Researcher: The target is Cystatin-A3: MTGGISPHPINATPEIQEITNTVKEQLEKKLGTNYSIFQAISYKKQLVNGMNYFIKVKTDNGYDHIRVYEAFKGTPNLVSVQQHKSLEDDITYF

The starting minibinder is: GEESEEDVSEEERARDEAEWQRENLQLIKLLIKQARAQGDGELDAVVNMYFKHFDDDFVREILAQ

This is the structural model for those sequences.
Amino acid sequence: MTGGISPHPINATPEIQEITNTVKEQLEKKLGTNYSIFQAISYKKQLVNGMNYFIKVKTDNGYDHIRVYEAFKGTPNLVSVQQHKSLEDDITYF
Amino acid sequence: GEESEEDVSEEERARDEAEWQRENLQLIKLLIKQARAQGDGELDAVVNMYFKHFDDDFVREILAQ
């Protein structure tokens, strides 16, 4: 019961930045680091039982792609991360 | 070979996005049906998220069914 990932990257919006900020501490704890720069650049989305977001994030050390799950009722939660990305790397399903 | 993403017109991107919305149509209808059966404010939560991510006309048409 899942849709496909959206076909083209969407420029980040204030709403996507808010989602990104919500999972920032989760990611920092997972990686054992602290970020001064944590800016959403673009994303793709996938309809599930809620919404998955695949977000390209500019950090102090370059770019990460993060997967975030937002249930219909609830707050966004970090699912996984791909580190060591470039600005030019396409967002793919992971 | 195929043309790169840079050669895709805004019209082609819009068509791909519209197709993506239509591909989700059956899943959206199923999730609305499940939310109606669940009760407890599930439908409101589903609808609120859909208005964030799909065109208003698309969502309203589905709800009218």

Modeller: All structures and outcomes here are computed predictions, not measurements.

Researcher: The first design changes binder L to M at position 27, L to F at 31 and F to R at 54. Both leucines, in helix 1, touch target M1 and L47; the loop phenylalanine grazes L47.

Modeller: It scores below the start. M27 adds target G3, F31 trades M1 and L47 for V48, and R54 has no stable partner. Thinner coverage of target L47 may contribute.

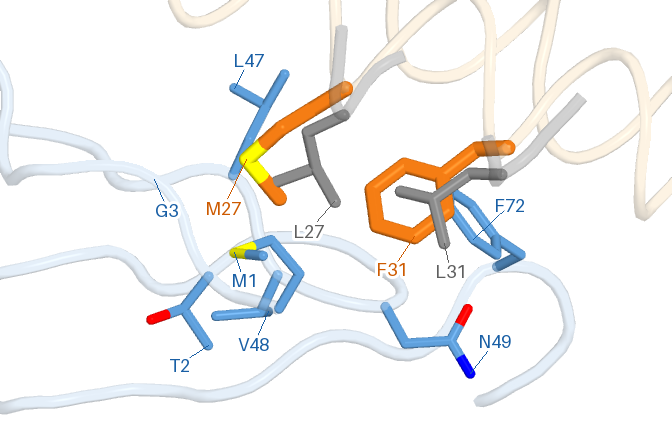
L to F at 31 and L to M at 27 near target M1, L47 and F72, with old side chains gray, new ones orange and target residues blue. Here and below, any dashes link polar atoms that lie close in one sampled model; a bond that most other predictions lack is treated as absent in the text.

Researcher: What about L to H at position 31 alone? The leucine touches target M1, L47, N49 and F72.

Modeller: That scores far above the start and becomes the incumbent. Histidine still contacts target L47 and F72, and hydrogen-bonds to N49 and the V48 backbone. This site seems to suit a ring that both packs and satisfies polar groups.

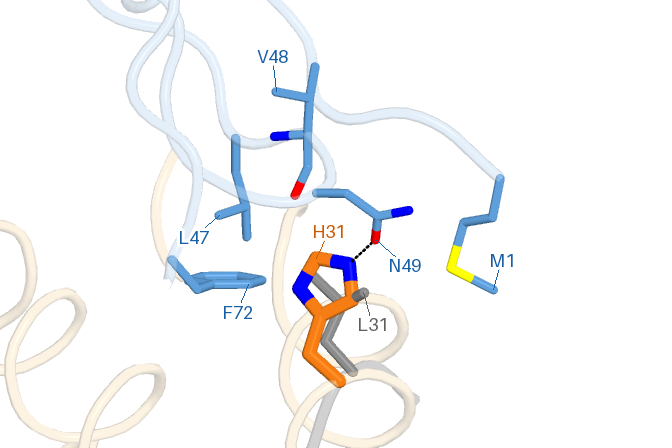
L to H at 31 beside target L47, V48, N49 and F72.

Researcher: Next, W to Q at position 20, Q to I at 26 and A to D at 45? In helix 1, W20 hydrogen-bonds to target G4's backbone and touches S6, P7 and K45; Q26 is unengaged. In helix 2, A45 meets target F72 and K73.

Modeller: The design scores far below the incumbent. Q20 keeps the bond but loses target S6 and K45, while D45 keeps alanine's partners. Losing tryptophan's broad surface is one plausible cause.

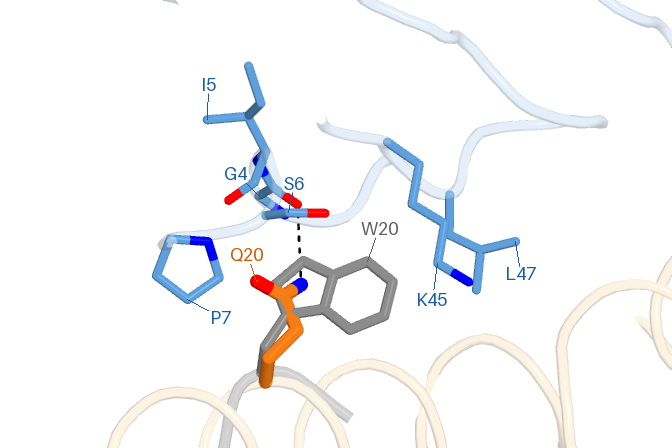
W to Q at 20 near target G4, S6, P7 and K45.

Researcher: And Q to F at position 26, L to F at 27 and Y to R at 50? L27 touches target M1, T2 and L47; Y50, in helix 2, touches target L47 and F72.

Modeller: It scores far below. The binder cannot be placed reliably, so contacts offer no explanation.

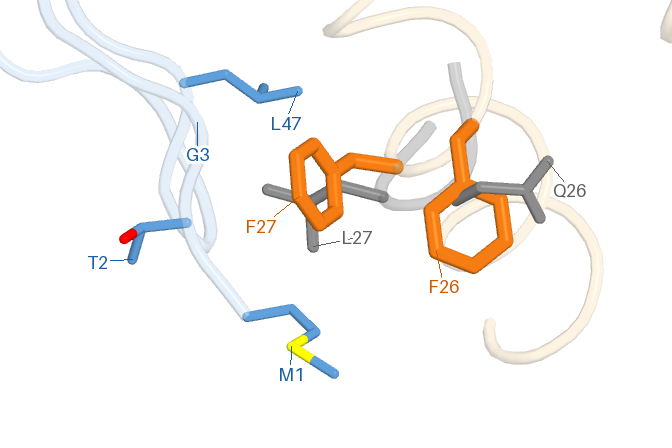
L to F at 27 and Q to F at 26 near target M1, T2 and L47.

Researcher: N to H at position 24 and I to H at 28? Both helix 1 residues rest against target L47.

Modeller: Together they score far below the incumbent. Both histidines reach target L47, and H24 adds a bond to target G4's backbone. Polar rings may fit this side of the leucine poorly.

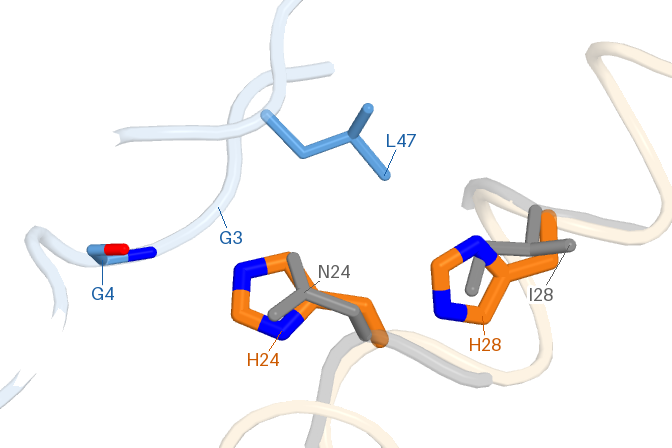
N to H at 24 and I to H at 28 beside target G3, G4 and L47.

Researcher: E to D at position 5, a loop residue without a stable target partner?

Modeller: It scores about level. The shorter acid is equally unengaged.

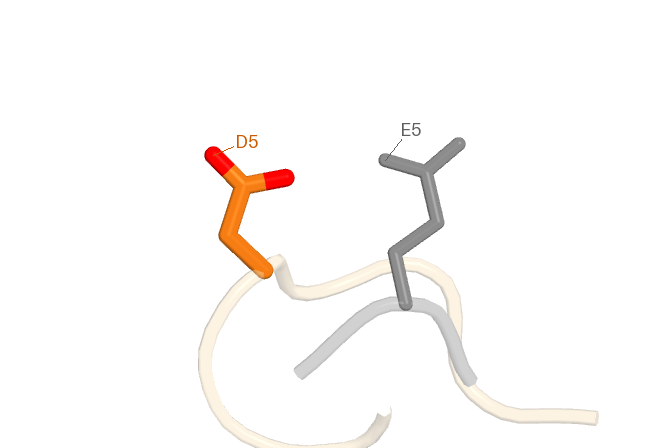
E to D at 5, with the old binder overlaid on the new pose and no target residue nearby.

Researcher: D to Q at position 16 and E to Q at 17, in helix 1? D16 touches target P7 and hydrogen-bonds to H8; E17 grazes both.

Modeller: This pair scores far below the incumbent. Q16 keeps the bond but packs only against target P7, and Q17 disengages. Removing the negative charges may matter.

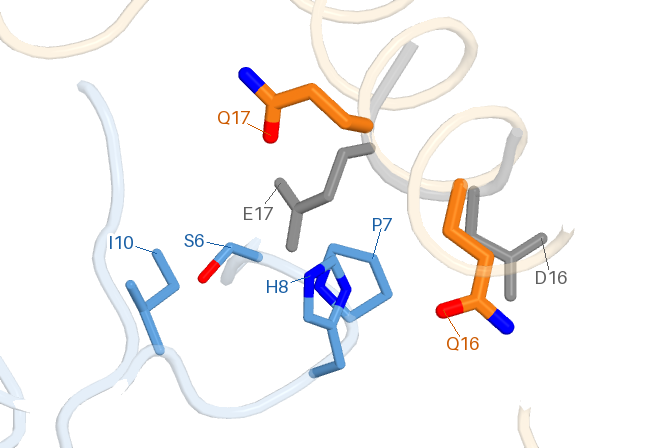
D to Q at 16 and E to Q at 17 near target P7 and H8.

Researcher: R to Y at position 13, E to Q at 17 and M to Y at 49? R13, in helix 1, touches target H8; M49, in helix 2, lies against target G50, M51, E70 and F72.

Modeller: They score far below. Y49 gains hydrogen bonds to target E70 and the M51 backbone, but Y13 and Q17 leave target H8, possibly outweighing that gain.

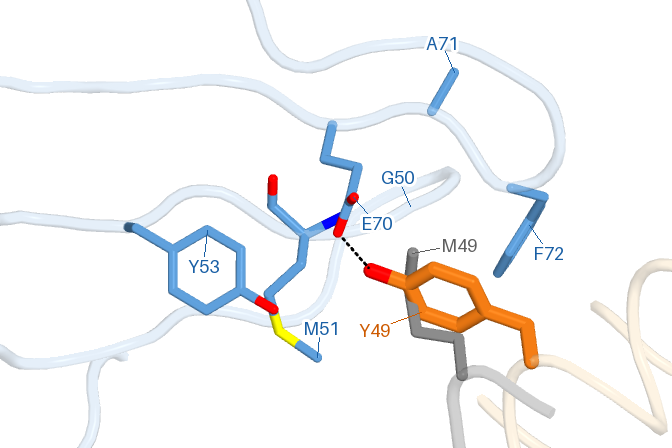
M to Y at 49 beside target G50, M51, E70 and F72.

Researcher: How about R to E at position 13 and F to Y at 54, which currently touch target H8 and L47 respectively?

Modeller: The result scores far below the incumbent. E13 still meets target H8, while Y54 only skims target L47 and M51. Charge reversal or looser packing could be responsible.

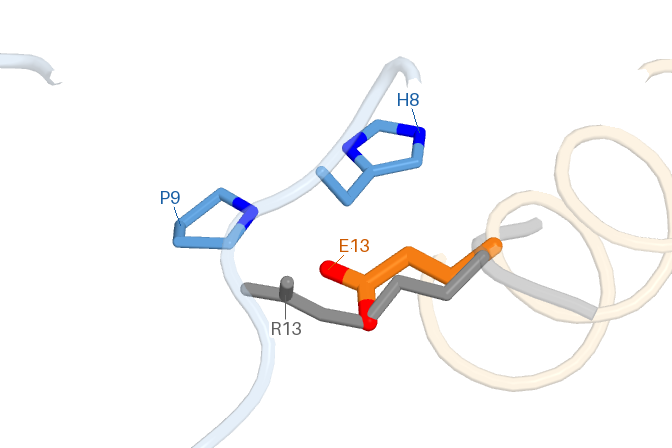
R to E at 13 near target H8 and P9.

Researcher: D to L at position 16, Y to S at 50 and F to Q at 54? Between them, the originals cover target P7, H8, L47 and F72.

Modeller: That scores far below. All three replacements make little or no contact, and the lost packing and hydrogen bonding probably add up.

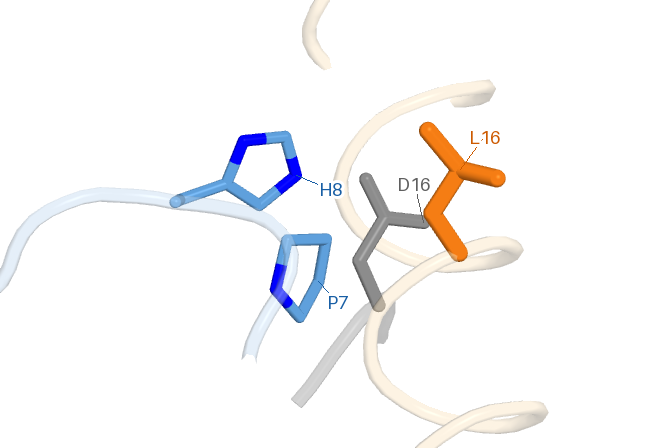
D to L at 16 near target P7 and H8.

Researcher: D to Q at position 16, by target H8, now with V to I at 46, which touches target F72 from helix 2?

Modeller: It scores below the incumbent. I46 retains target F72; Q16 bonds to target H8 but loses P7. Aspartate may fit better, though its effect isn't isolated.

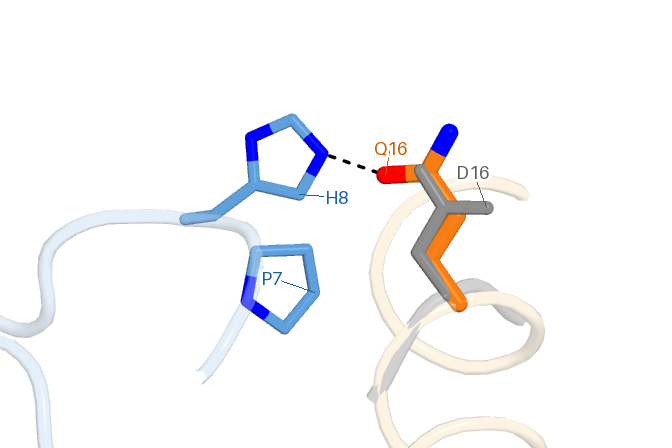
D to Q at 16 beside target P7 and H8.

Researcher: E to P at position 2 and H to N at 53? E2 is an unengaged loop residue. H53, in helix 2, touches target M51, hydrogen-bonds to target Y53, and bonds through its backbone to target K45.

Modeller: This scores above the incumbent, and both mutations carry forward. N53 keeps those bonds without packing against target Y53, while binder H31 loses its bond to target N49. The contacts don't explain the gain.

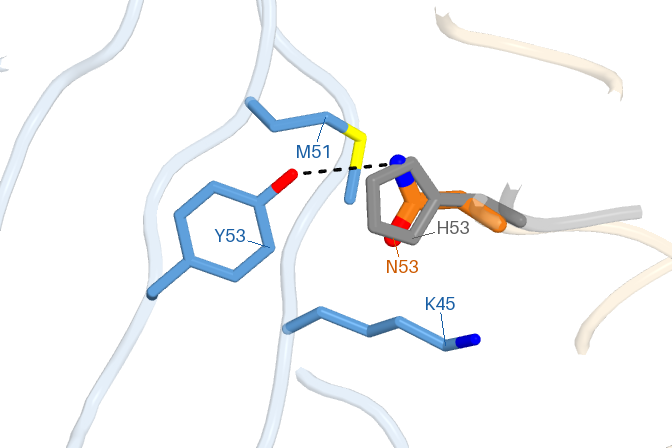
H to N at 53 beside target K45, M51 and Y53.

Researcher: D to Y at position 40, V to T at 46 and N to G at 53? Loop residue D40 bonds through its backbone to target K73; the others cover target F72, K45, M51 and Y53.

Modeller: It scores far below the new incumbent. T46 keeps target F72, but Y40 and G53 lose their partners. Glycine may also loosen the helix.

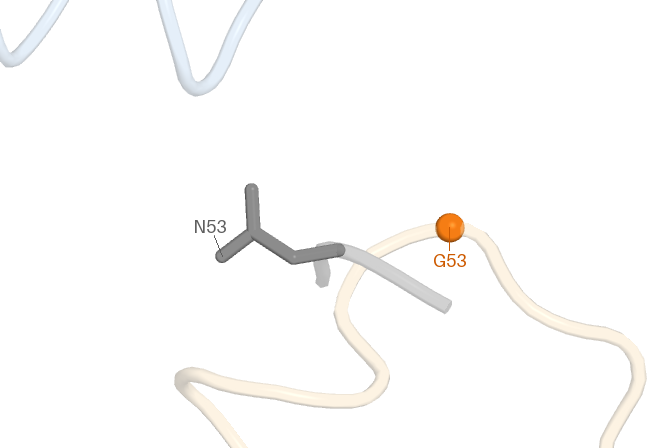
N to G at 53, with the old binder overlaid on the new pose and no target residue nearby.

Researcher: E to W at position 17, I to L at 28 and D to E at 40? E17 now grazes target P7 and I10; the others meet target L47 and K73.

Modeller: The score hardly moves. W17 reaches target K45, L28 retains L47, and E40 loses K73, so gains and losses may cancel.

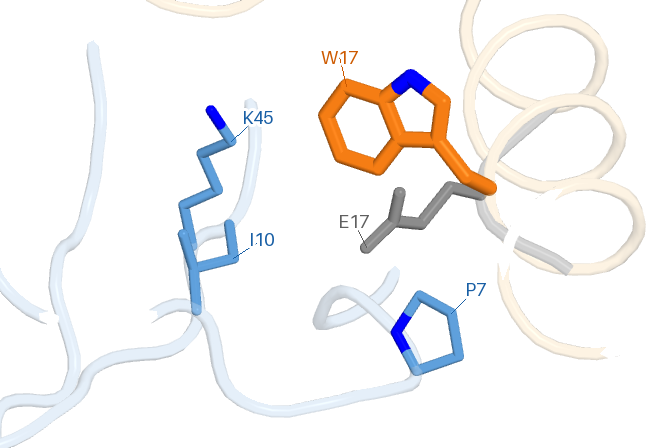
E to W at 17 near target P7, I10 and K45.

Researcher: E to I at position 42, in helix 2? The glutamate now only brushes target F72 and K73.

Modeller: It roughly ties the incumbent. I42 packs against target K73, perhaps offset by binder A45 losing target F72.

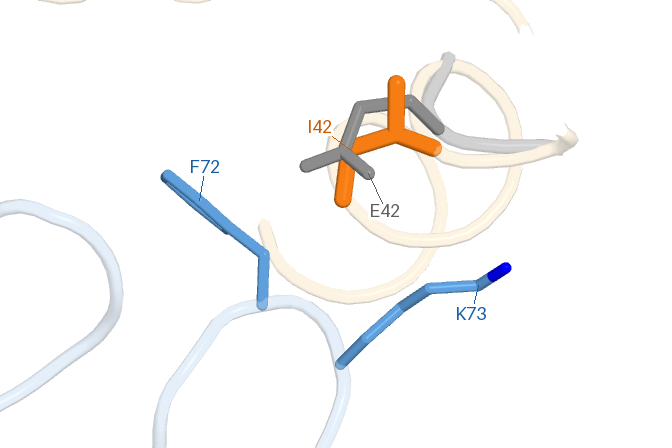
E to I at 42 beside target F72 and K73.

Researcher: E to F at position 17, E to M at 42 and V to N at 46? The glutamates make only glancing contacts, and V46 touches target F72.

Modeller: This design scores above the incumbent and replaces it. F17 meets target K45, M42 meets K73, and N46 retains F72. Packing along the lysines' hydrocarbon stems may help, but similar contacts brought no net gain earlier, and no single mutation can be credited.

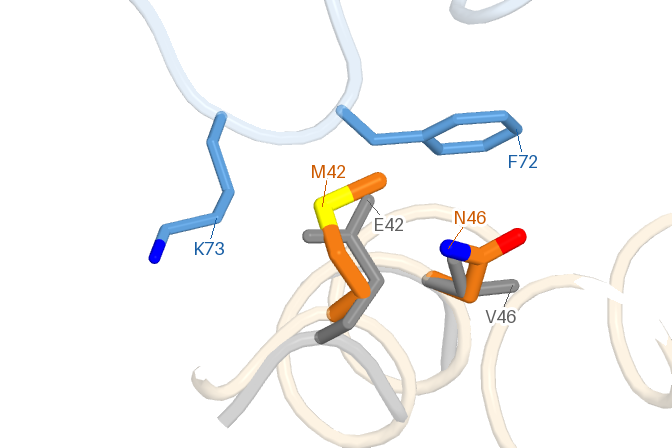
E to M at 42 and V to N at 46 beside target F72 and K73.

Researcher: E to M at position 5? In this incumbent, E5 hydrogen-bonds to target H8, touches P9 and sits near the like-charged D90.

Modeller: It scores about the same. Methionine disengages, so relief from repulsion may balance the lost contacts.

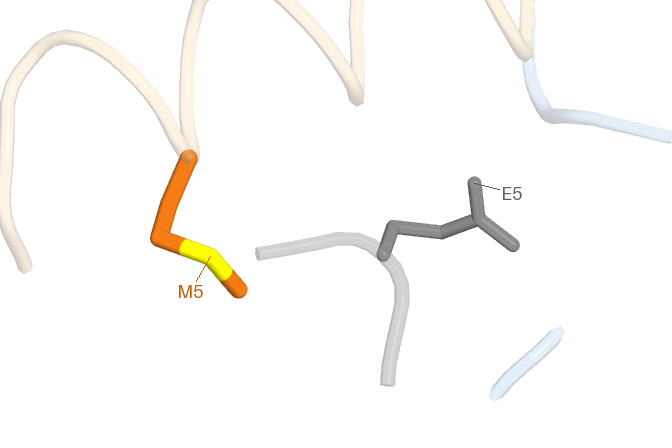
E to M at 5, with the old binder overlaid on the new pose and no target residue nearby.

Researcher: E to Y at that same position 5, plus M to R at 49, whose methionine spans target G50, M51, E70 and F72?

Modeller: The pair scores far below the incumbent. Y5 skims target P9. R49 forms a salt bridge with target E70 but leaves G50 and M51, suggesting that charge pairing doesn't replace methionine's fit.

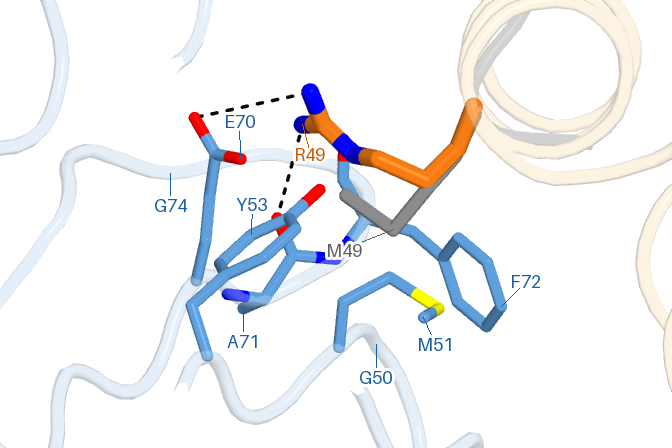
M to R at 49 near target G50, M51, E70 and F72.

Researcher: A to V at position 45, against target F72 and K73?

Modeller: It scores roughly level, so alanine stays. Valine has the same partners, and its extra bulk seems to add little.

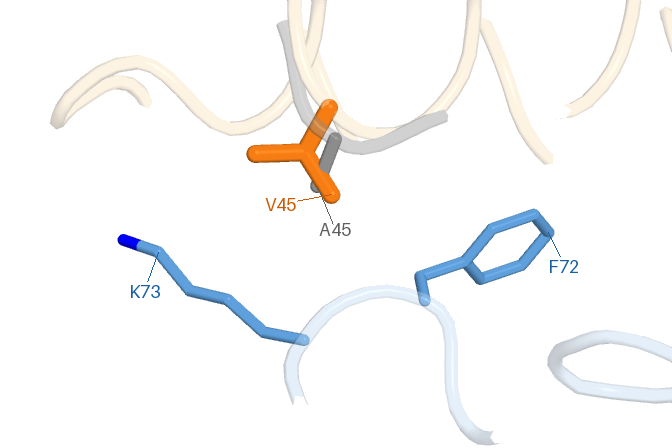
A to V at 45 beside target F72 and K73.

Researcher: Which design is best overall?

Modeller: The one carrying P2, F17, H31, M42, N46 and N53. It scores far above the start, with a confidently predicted interface: GPESEEDVSEEERARDFAEWQRENLQLIKLHIKQARAQGDGMLDANVNMYFKNFDDDFVREILAQ

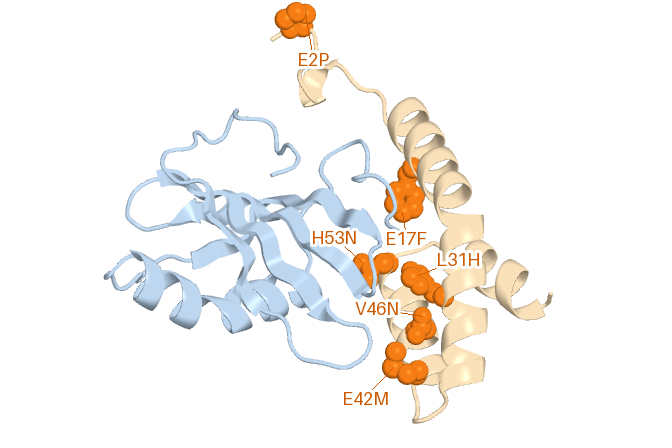
The final complex, with the target pale blue, the binder pale orange and side chains that differ from the start as orange spheres.

Researcher: What does this target want from a binder?

Modeller: The predictions favor packing around target L47 and F72, edged with hydrogen bonds. The clearest evidence is for binder H31, which touches both and bonds to target V48's backbone.

Other preferences come from combined mutations and are less certain. On the binder, they are hydrophobic side chains at 27, 28, 49 and 54, tyrosine at 50, tryptophan at 20 over the target's N-terminal loop, R13 and D16 beside target H8, and asparagine at 53 bonding to target Y53. Nonpolar groups at 17 and 42 can lie along target lysines, while 5 and 45 tolerate some change.

The predictions disfavor shrinking the aromatic contacts, removing the charge at 16, reversing it at 13, placing glycine at 53, or giving up close packing for an extra polar bond.